Side-chain swaps in a minibinder against Faecalibacterium acyl-ACP thioesterase

Target, an acyl-ACP thioesterase from Faecalibacterium (possibly a single domain): MDYPSFYTEQITLQEGDVDYRGLMRPSALLRHAEHMATAHAVTLGMDKAFYSQRNLVYLVGRQAFRFVRVPAMYDKVVLVTYPERNRRGANKRVMVMRTPEGEELAWVDTRWTLVDTTCAKIVRHVPEEIDHHWNPEVEWELSQLVPKAETLTPAGIRKAGYSVCDTNRHINNAAYLDVACDALPLALLDQGPIRSAAIKYHRQVPMGEEMELFYGPAAGKDGDGWYVMGRREDKAAFELFCQF

Starting minibinder, 66 residues: MKKPLTLEEVIELYKKSGDEPVVKAIIKPFGITLFEFEQHVQNSFLKDPKGFTMEKALKSLKKQLK

Predicted complex (target, then binder):
């Protein structure tokens, strides 16, 4: 069956998409990226039931984003998602955000892994019915490296409460950006919106559980920024590096 | 100045590369935005998923642009 190697929507940013500055928050950018991936799969008949019936799930191990320009509340934007061809159960997917006139505003580089839910292992021989011959190479790419801080400041305990959990009953992958922003000093956030970040997901944090938060300055390839991490049961749950 | 690619040449490049930026760079000669192009292809698929091909979608777009 032939099919498009992309999926697109036009949206108007809503009050729930923006932060206290009226600018699109990083968690909203990532939530839209997740929606676009899901909506694209649904157009191909690959909804949640399709995967669960086959004991399969795509999980996000890491992702990164960059804003060229952060859009504001009520701006109209065009979203398009481009999956790269699956390579032994690994799949790069990029969402690009543009103005309706075609100016690129941002992109999200998400790294998905296909997992067999019966044994919790990566599926390297992808079933034919989901082995799509999508784009062999998607041009947009972001570093997935998370530079670590040498010195960590404790930022308290975060409960995986109602506001950050999704239908999978753990912290939603996009919600970690709000968790990270809550851990950072407000004075730092006030200097400007986050322009880029890379996040690595190590362990899910189930609803009702807690993690310890830490942050510190870190040096990235393209300049200085801030490292944020959450620790649960003495192991990292997530690690993030962001730049303003 | 070189001639812009024909729609048939765009189809061939897209099939070979799957490179969305290549398609974006050459859509302007047809007087449409990248969004309009992608929306047309997507709508063609949603209307008839079993009968969809990229070639059919691009041929129908060519008719609309004339």
């Amino acid at each position: 069956m032939d099919y498009p190697s992309f999926y697109t929507e036009q949206i108007t940013l809503q009050e729930g998409d923006v932060d206290y500055r009226g600018l699109m928050r990083p968690s909203a950018l990532l939530r839209h990226a997740e929606h676009m991936a899901t909506a694209h799969a649904v157009t191909l008949g690959m909804d949640k039931a399709f995967y669960s019936q086959r004991n399969l799930v795509y999980l996000v191990g890491r992702q990164a984003f960059r804003f060229v320009r952060v859009p504001a509340m009520y701006d109209k934007v065009v979203l398009v998602t481009y999956p790269e061809r699956n390579r032994r159960g690994a799949n790069k997917r990029v969402m690009v955000m543009r103005t309706p006139e075609g100016e690129e505003l941002a992109w999200v580089d998400t790294r998905w892994t296909l997992v067999d839910t019966t044994c919790a292992k990566i599926v390297r021989h992808v079933p034919e019915e989901i082995d799509h011959h999508w784009n062999p190479e998607v041009e947009w790419e972001l570093s997935q490296l998370v530079p670590k801080a040498e010195t960590l400041t404790p930022a308290g305990i975060r409960k995986a409460g109602y506001s950050v959990c999704d239908t999978n009953r753990h912290i939603n992958n996009a919600a970690y950006l709000d968790v990270a922003c809550d851990a950072l000093p407000l004075a730092l956030l006030d200097q400007g919106p986050i322009r880029s970040a890379a996040i690595k997901y190590h362990r899910q944090v189930p609803m009702g559980e807690e993690m310890e938060l830490f942050y510190g300055p870190a040096a990235g390839k393209d300049g200085d920024g801030w490292y944020v991490m959450g620790r649960r049961e003495d192991k990292a749950a997530f690690e993030l590096f962001c730049q303003f | 100045m070189k001639k812009p690619l024909t729609l048939e040449e765009v189809i061939e490049l897209y099939k070979k590369s799957g490179d969305e930026p290549v398609v974006k760079a050459i859509i302007k000669p047809f007087g449409i935005t990248l969004f309009e192009f992608e929306q047309h292809v997507q709508n063609s698929f949603l209307k008839d998923p079993k009968g969809f091909t990229m070639e059919k979608a691009l041929k129908s777009l060519k008719k609309q642009l004339k």

The site comprises the target's N-terminal loop (D2 to F6), neighbouring strand residues such as Y7, T8, V78, Y82 and R98, helical T43 and L44, and a loop around E139. The binder meets it with helix 2, helix 3 and the loop leading into helix 4. All structures and binding outcomes here come from computation, not experiment. Each design is built on and compared with the reference, the best design so far, which is initially the starting sequence.

The V41M+L46R variant's predicted binding falls far below that of the reference. In binder helix 3, V41 rests against target P4 and F6, and L46 against target T43. The longer methionine may crowd the first patch, and arginine brings charge to the second. The variant cannot be placed reliably on the target, so both explanations are inferences.

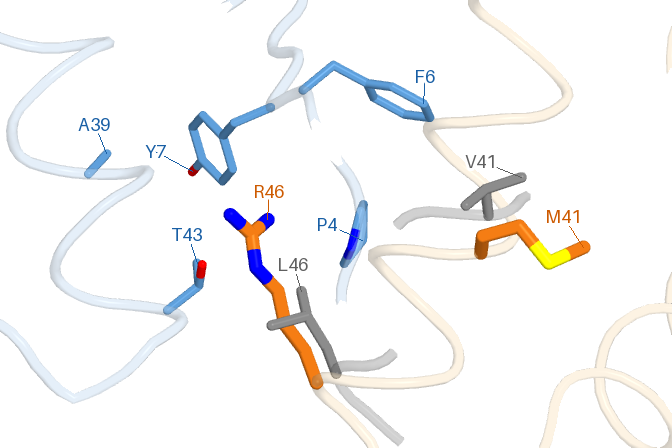
V41M+L46R is overlaid on the reference pose near target P4, F6 and T43, with old side chains gray, new ones orange and target residues blue. In every panel, a dashed line is a polar contact in that particular model; the discussion ignores those that don't recur across predictions.

Upon P49K+F52H, the complex is predicted to form far less readily. Both positions lie in the binder loop after helix 3, where P49 only grazes target M1 and D2 but F52 lies against D2, Y3 and P4. Histidine offers a smaller, more polar ring, and removing proline may loosen the loop.

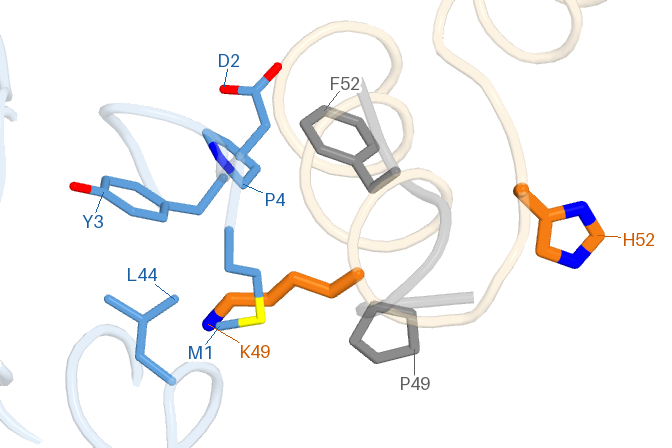
P49K+F52H is overlaid on the reference pose beside target M1 to P4.

From what the model says, K16R+F52N likely diminishes binding greatly. The helix 1 swap keeps the positive charge at a position that just brushes target P136. The likelier cause is the replacement of the binder's aromatic ring with a small amide beside target Y3 and P4, although neither swap is tested alone.

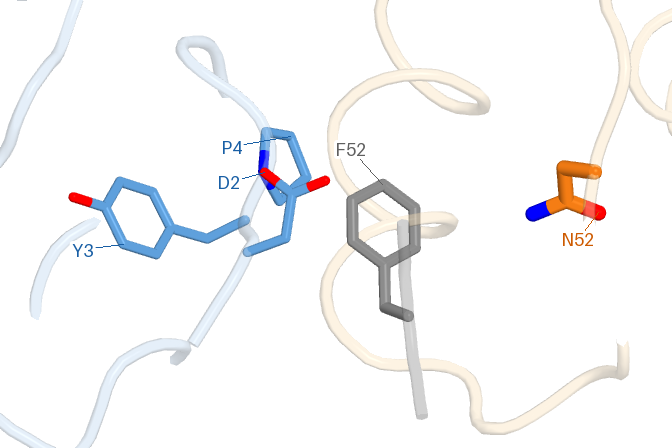
F52N is overlaid on the reference pose beside target D2, Y3 and P4.

F35K+E38R+Q42L+F45W probably impairs binding severely. In the reference's helix 3, F35 covers target T8, Q10 and V78, E38 hydrogen-bonds to target Y82, Q42 hydrogen-bonds to the target backbone at T8, and F45 sits among target Y3, P4, T43 and L44. The swaps alter this whole face, reversing a charge and removing the glutamine amide, and no dependable binding geometry emerges.

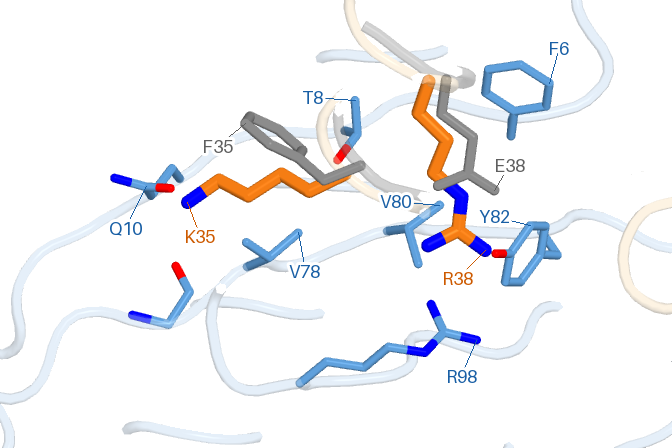
F35K and E38R are overlaid on the reference pose near target T8, V78, Y82 and R98.

Here D19N+E38D sharply lowers predicted binding. Neutralizing binder D19 in helix 2 should ease repulsion from target E139, so suspicion falls on E38D. Aspartate keeps the charge but is one methylene shorter, and may fail to reach target Y82 or lie against target F6.

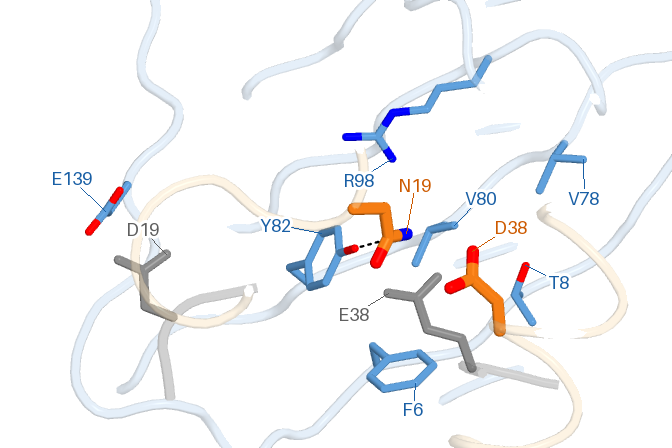
D19N+E38D is shown with target F6, Y82, R98 and E139.

The G18Q+F45M variant underperforms the reference in modelled binding by a wide margin. Binder G18, in a loop, makes only glancing contact with target N135 and P136, but glycine may permit a turn that glutamine resists. Flexible methionine may also fill the space between target Y3, P4 and L44 less well than the flat ring of binder F45.

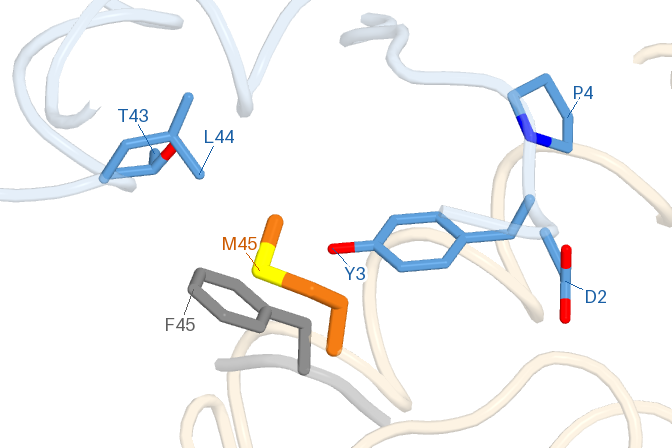
F45M is shown with target Y3, P4, T43 and L44.

Upon G18L+E38A, the complex is expected to form much less readily. Alanine can neither hydrogen-bond to target Y82 through its side chain nor offer much surface to target F6. The binder's loop glycine is again replaced, so either swap could be responsible.

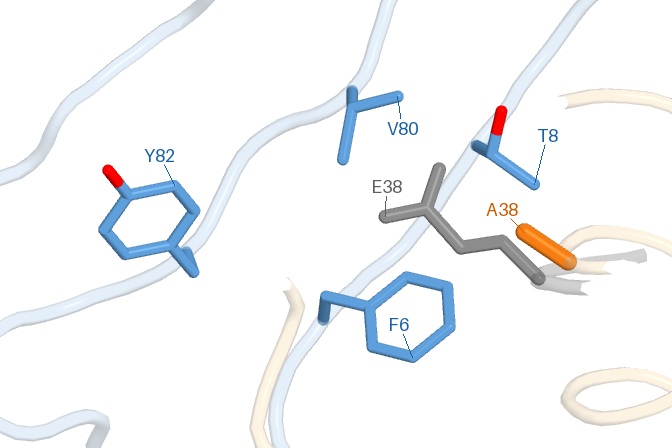
E38A is shown with target F6, V80 and Y82.

According to the model, F35T+S44A likely enhances binding. Binder T35 keeps the contact with target V78 and gives up T8 and Q10, suggesting that a large ring is unnecessary on these strands. Binder position 44 has no lasting target contact either way, though alanine may stabilize helix 3. Elsewhere, binder E38 gains packing against target V80 and a salt bridge to target R98, while binder E20 loses target W140. Both swaps carry forward into the new reference.

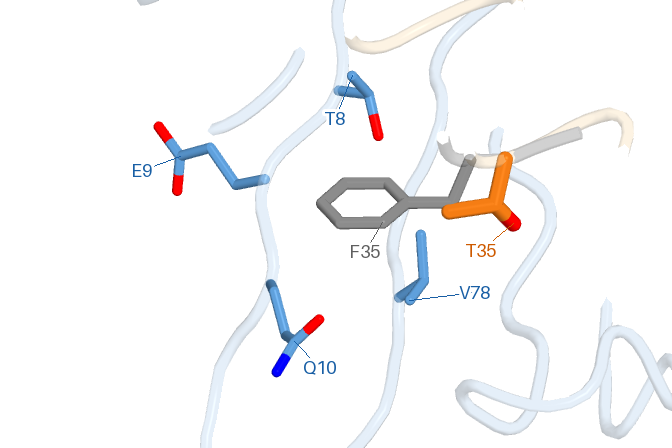
F35T is shown with target T8, Q10 and V78.

L34V+E38S probably weakens binding greatly. In the reference, L34 leans on target R98, and E38 engages target F6, V80, Y82 and R98. Serine seems too short to preserve that network and lacks the charge for a salt bridge, while valine has less reach than leucine.

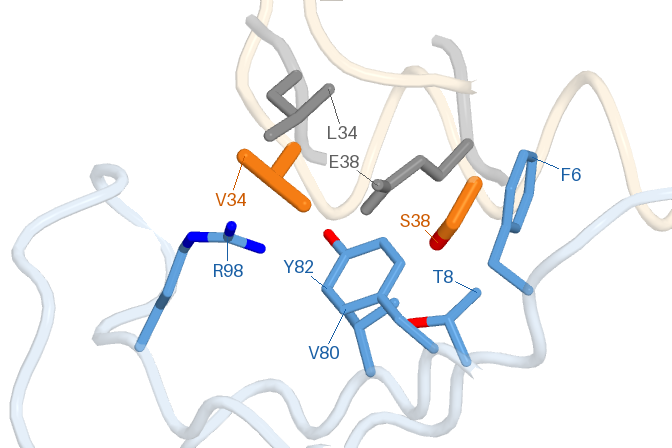
L34V+E38S is overlaid on the reference pose near target F6, V80, Y82 and R98.

Here Q42S+F45T lowers computed binding steeply. Binder Q42 lies along target Y7 and T8 and bonds to the T8 backbone, a distance serine probably cannot span. Threonine likewise offers little of the surface that binder F45 presents to target Y3, P4, T43 and L44.

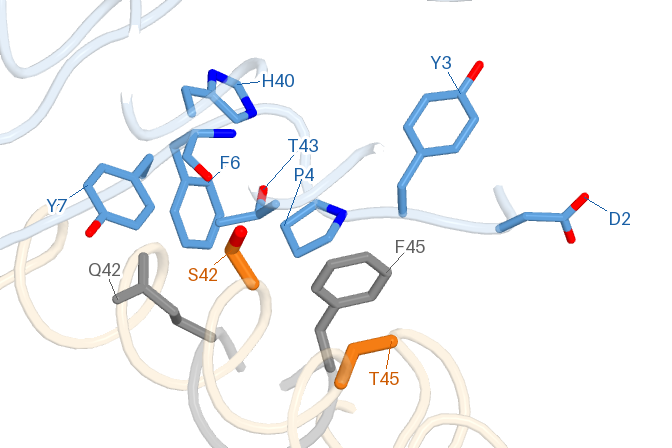
Q42S+F45T is overlaid on the reference pose near target Y3, P4, Y7 and T43.

The D19F+E20I+L34I+T35V variant outperforms the reference in predicted binding. In binder helix 2, F19 replaces an acid close to target E139 with a ring that rests on target F6 and Y82. Binder I20 packs against target E139, whereas E20 only skimmed target N135. In helix 3, I34 and V35 retain the contacts with target R98 and V78, respectively. Less repulsion and more nonpolar packing plausibly explain the gain, though no swap is isolated. This design becomes the reference.

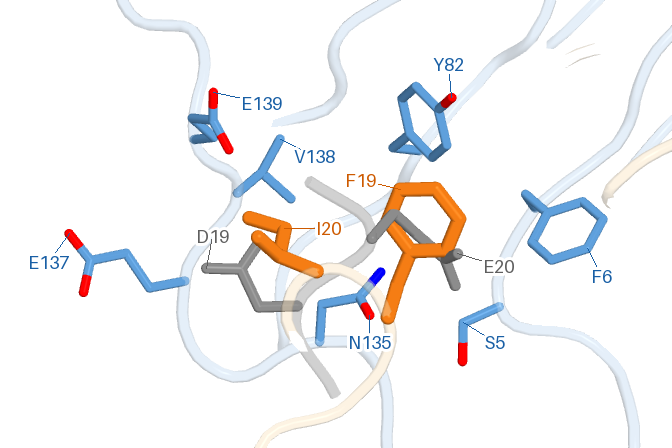
D19F and E20I are shown with target F6, Y82, N135 and E139.

Upon S17L+V35D+Q42R+F52M, the modelled complex forms far less readily. Binder S17 in helix 1 scarcely meets target P136, but the other swaps strike established contacts. Aspartate puts a charge by nonpolar target V78, arginine may be too long to keep the bond to target T8, and methionine removes the ring beside target Y3 and P4.

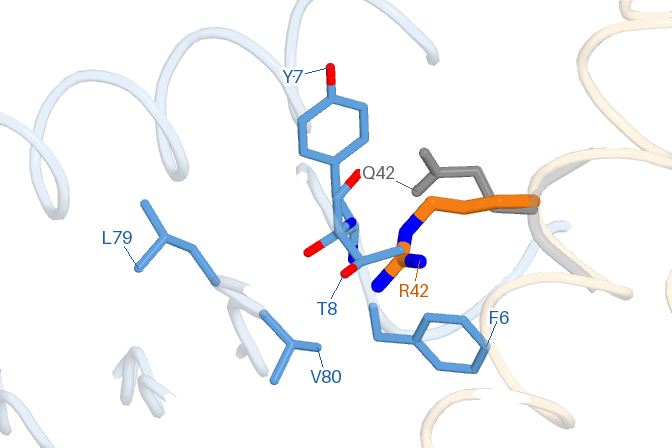
Q42R is overlaid on the reference pose near target F6, Y7 and T8.

The model indicates that K16E+V35A+F52L+M54E likely diminishes binding drastically. The smaller A35 and L52 may cover less of target V78 and the target's N-terminal loop, respectively. Binder K16 now has no persistent contact, and M54 in helix 4 bonds to target D2 through its backbone. Glutamate could keep that bond, but would bring a like charge near D2.

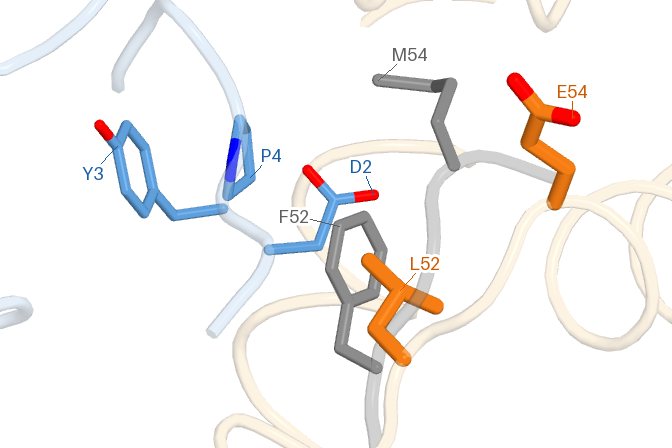
F52L and M54E are overlaid on the reference pose beside target D2, Y3 and P4.

F19L+P21A+F45W+L46K probably impairs binding, though the binder still adopts a defined position. Binder L19 keeps target F6 but loses Y82. Binder W45, despite its size, keeps target P4 and T43 but loses Y3 and L44, and K46 gives up leucine's contact with target T43. Binder position 21 has no stable contact before or after. Thinner packing in both helices is the likely cause, and the reference stands.

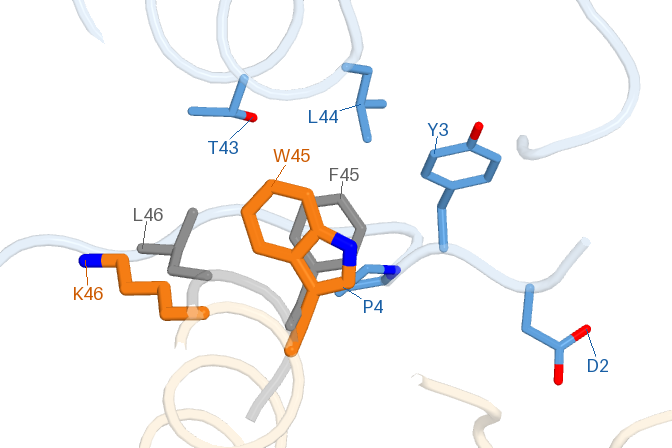
F45W and L46K are shown with target Y3, P4, T43 and L44.

Here F19Y+P29L raises predicted binding. Binder Y19 meets target F6 and Y82 just as phenylalanine does, and position 29 in helix 2 stays out of steady contact. Elsewhere, binder I20 gains packing against target N135, and binder T53 against target D2. The swapped residues' own contacts do not explain the improvement, though replacing proline may let the helix settle differently. Both swaps enter the reference.

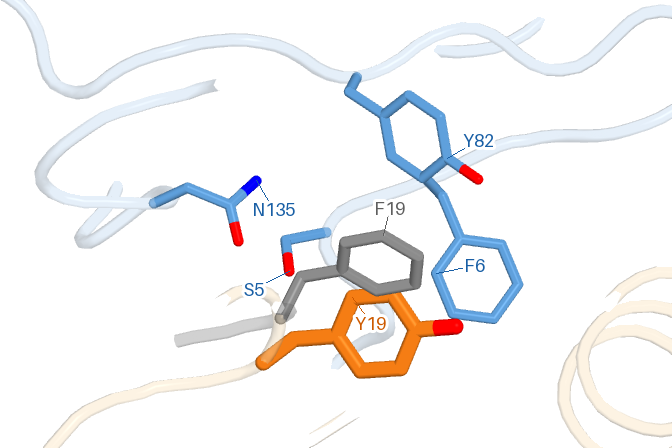
F19Y is shown with target S5, F6, Y82 and N135.

The V35F+Q42H+F52M+T53K variant's computed binding trails the reference badly. Binder V35 now sits against target V78 and R98, where phenylalanine, although accommodated in the starting design, may fit less well. Histidine may miss the bond to the target backbone at T8, and the loop swaps change the residues resting on target D2, Y3 and P4. Without a trustworthy structure, these effects cannot be separated.

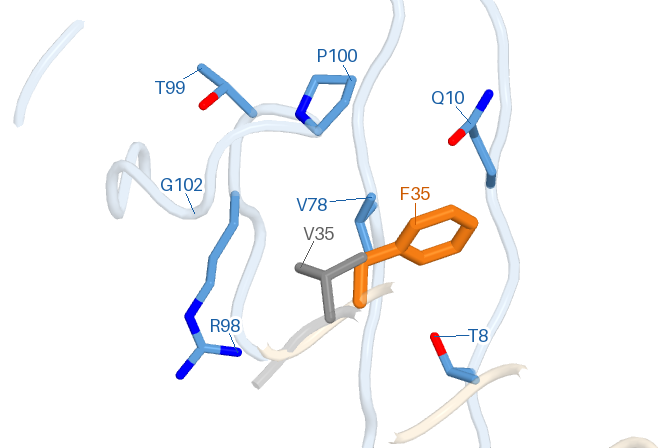
V35F is overlaid on the reference pose near target T8, V78 and R98.

The best design overall is D19Y+E20I+P29L+L34I+F35V+S44A, which has a confidently modelled interface and is predicted to bind far better than the start: MKKPLTLEEVIELYKKSGYIPVVKAIIKLFGITIVEFEQHVQNAFLKDPKGFTMEKALKSLKKQLK

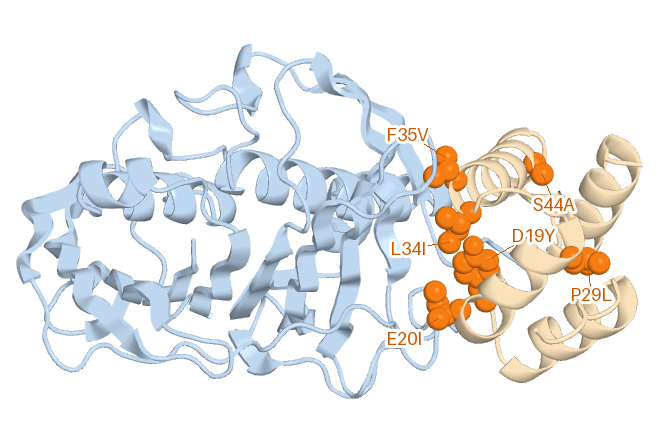
The final complex is shown with the target pale blue, the binder pale orange and the side chains that differ from the start as orange spheres.

For this target, the predictions favor a binder whose helix 3 combines long polar side chains with hydrophobic packing. Glutamate at 38 hydrogen-bonds to target Y82, and glutamine at 42 to the target backbone at T8. Binder V41, F45 and L46 cover the patch formed by target Y3, P4, F6, T43 and L44, while binder F52, T53 and the M54 backbone hold the target's N-terminal loop. The favored design also has an aromatic ring at 19 against target F6 and Y82, isoleucine at 20 against target Y82, N135, E139 and W140, and branched aliphatic residues at 34 and 35 over target R98 and V78.

The predictions argue against acids near target E139, charged residues at binder positions 35 and 46, and replacement of binder E38, Q42, F45 or F52, even with similar side chains. Every design combines several swaps, so these preferences are inferences from recurring outcomes and modelled contacts.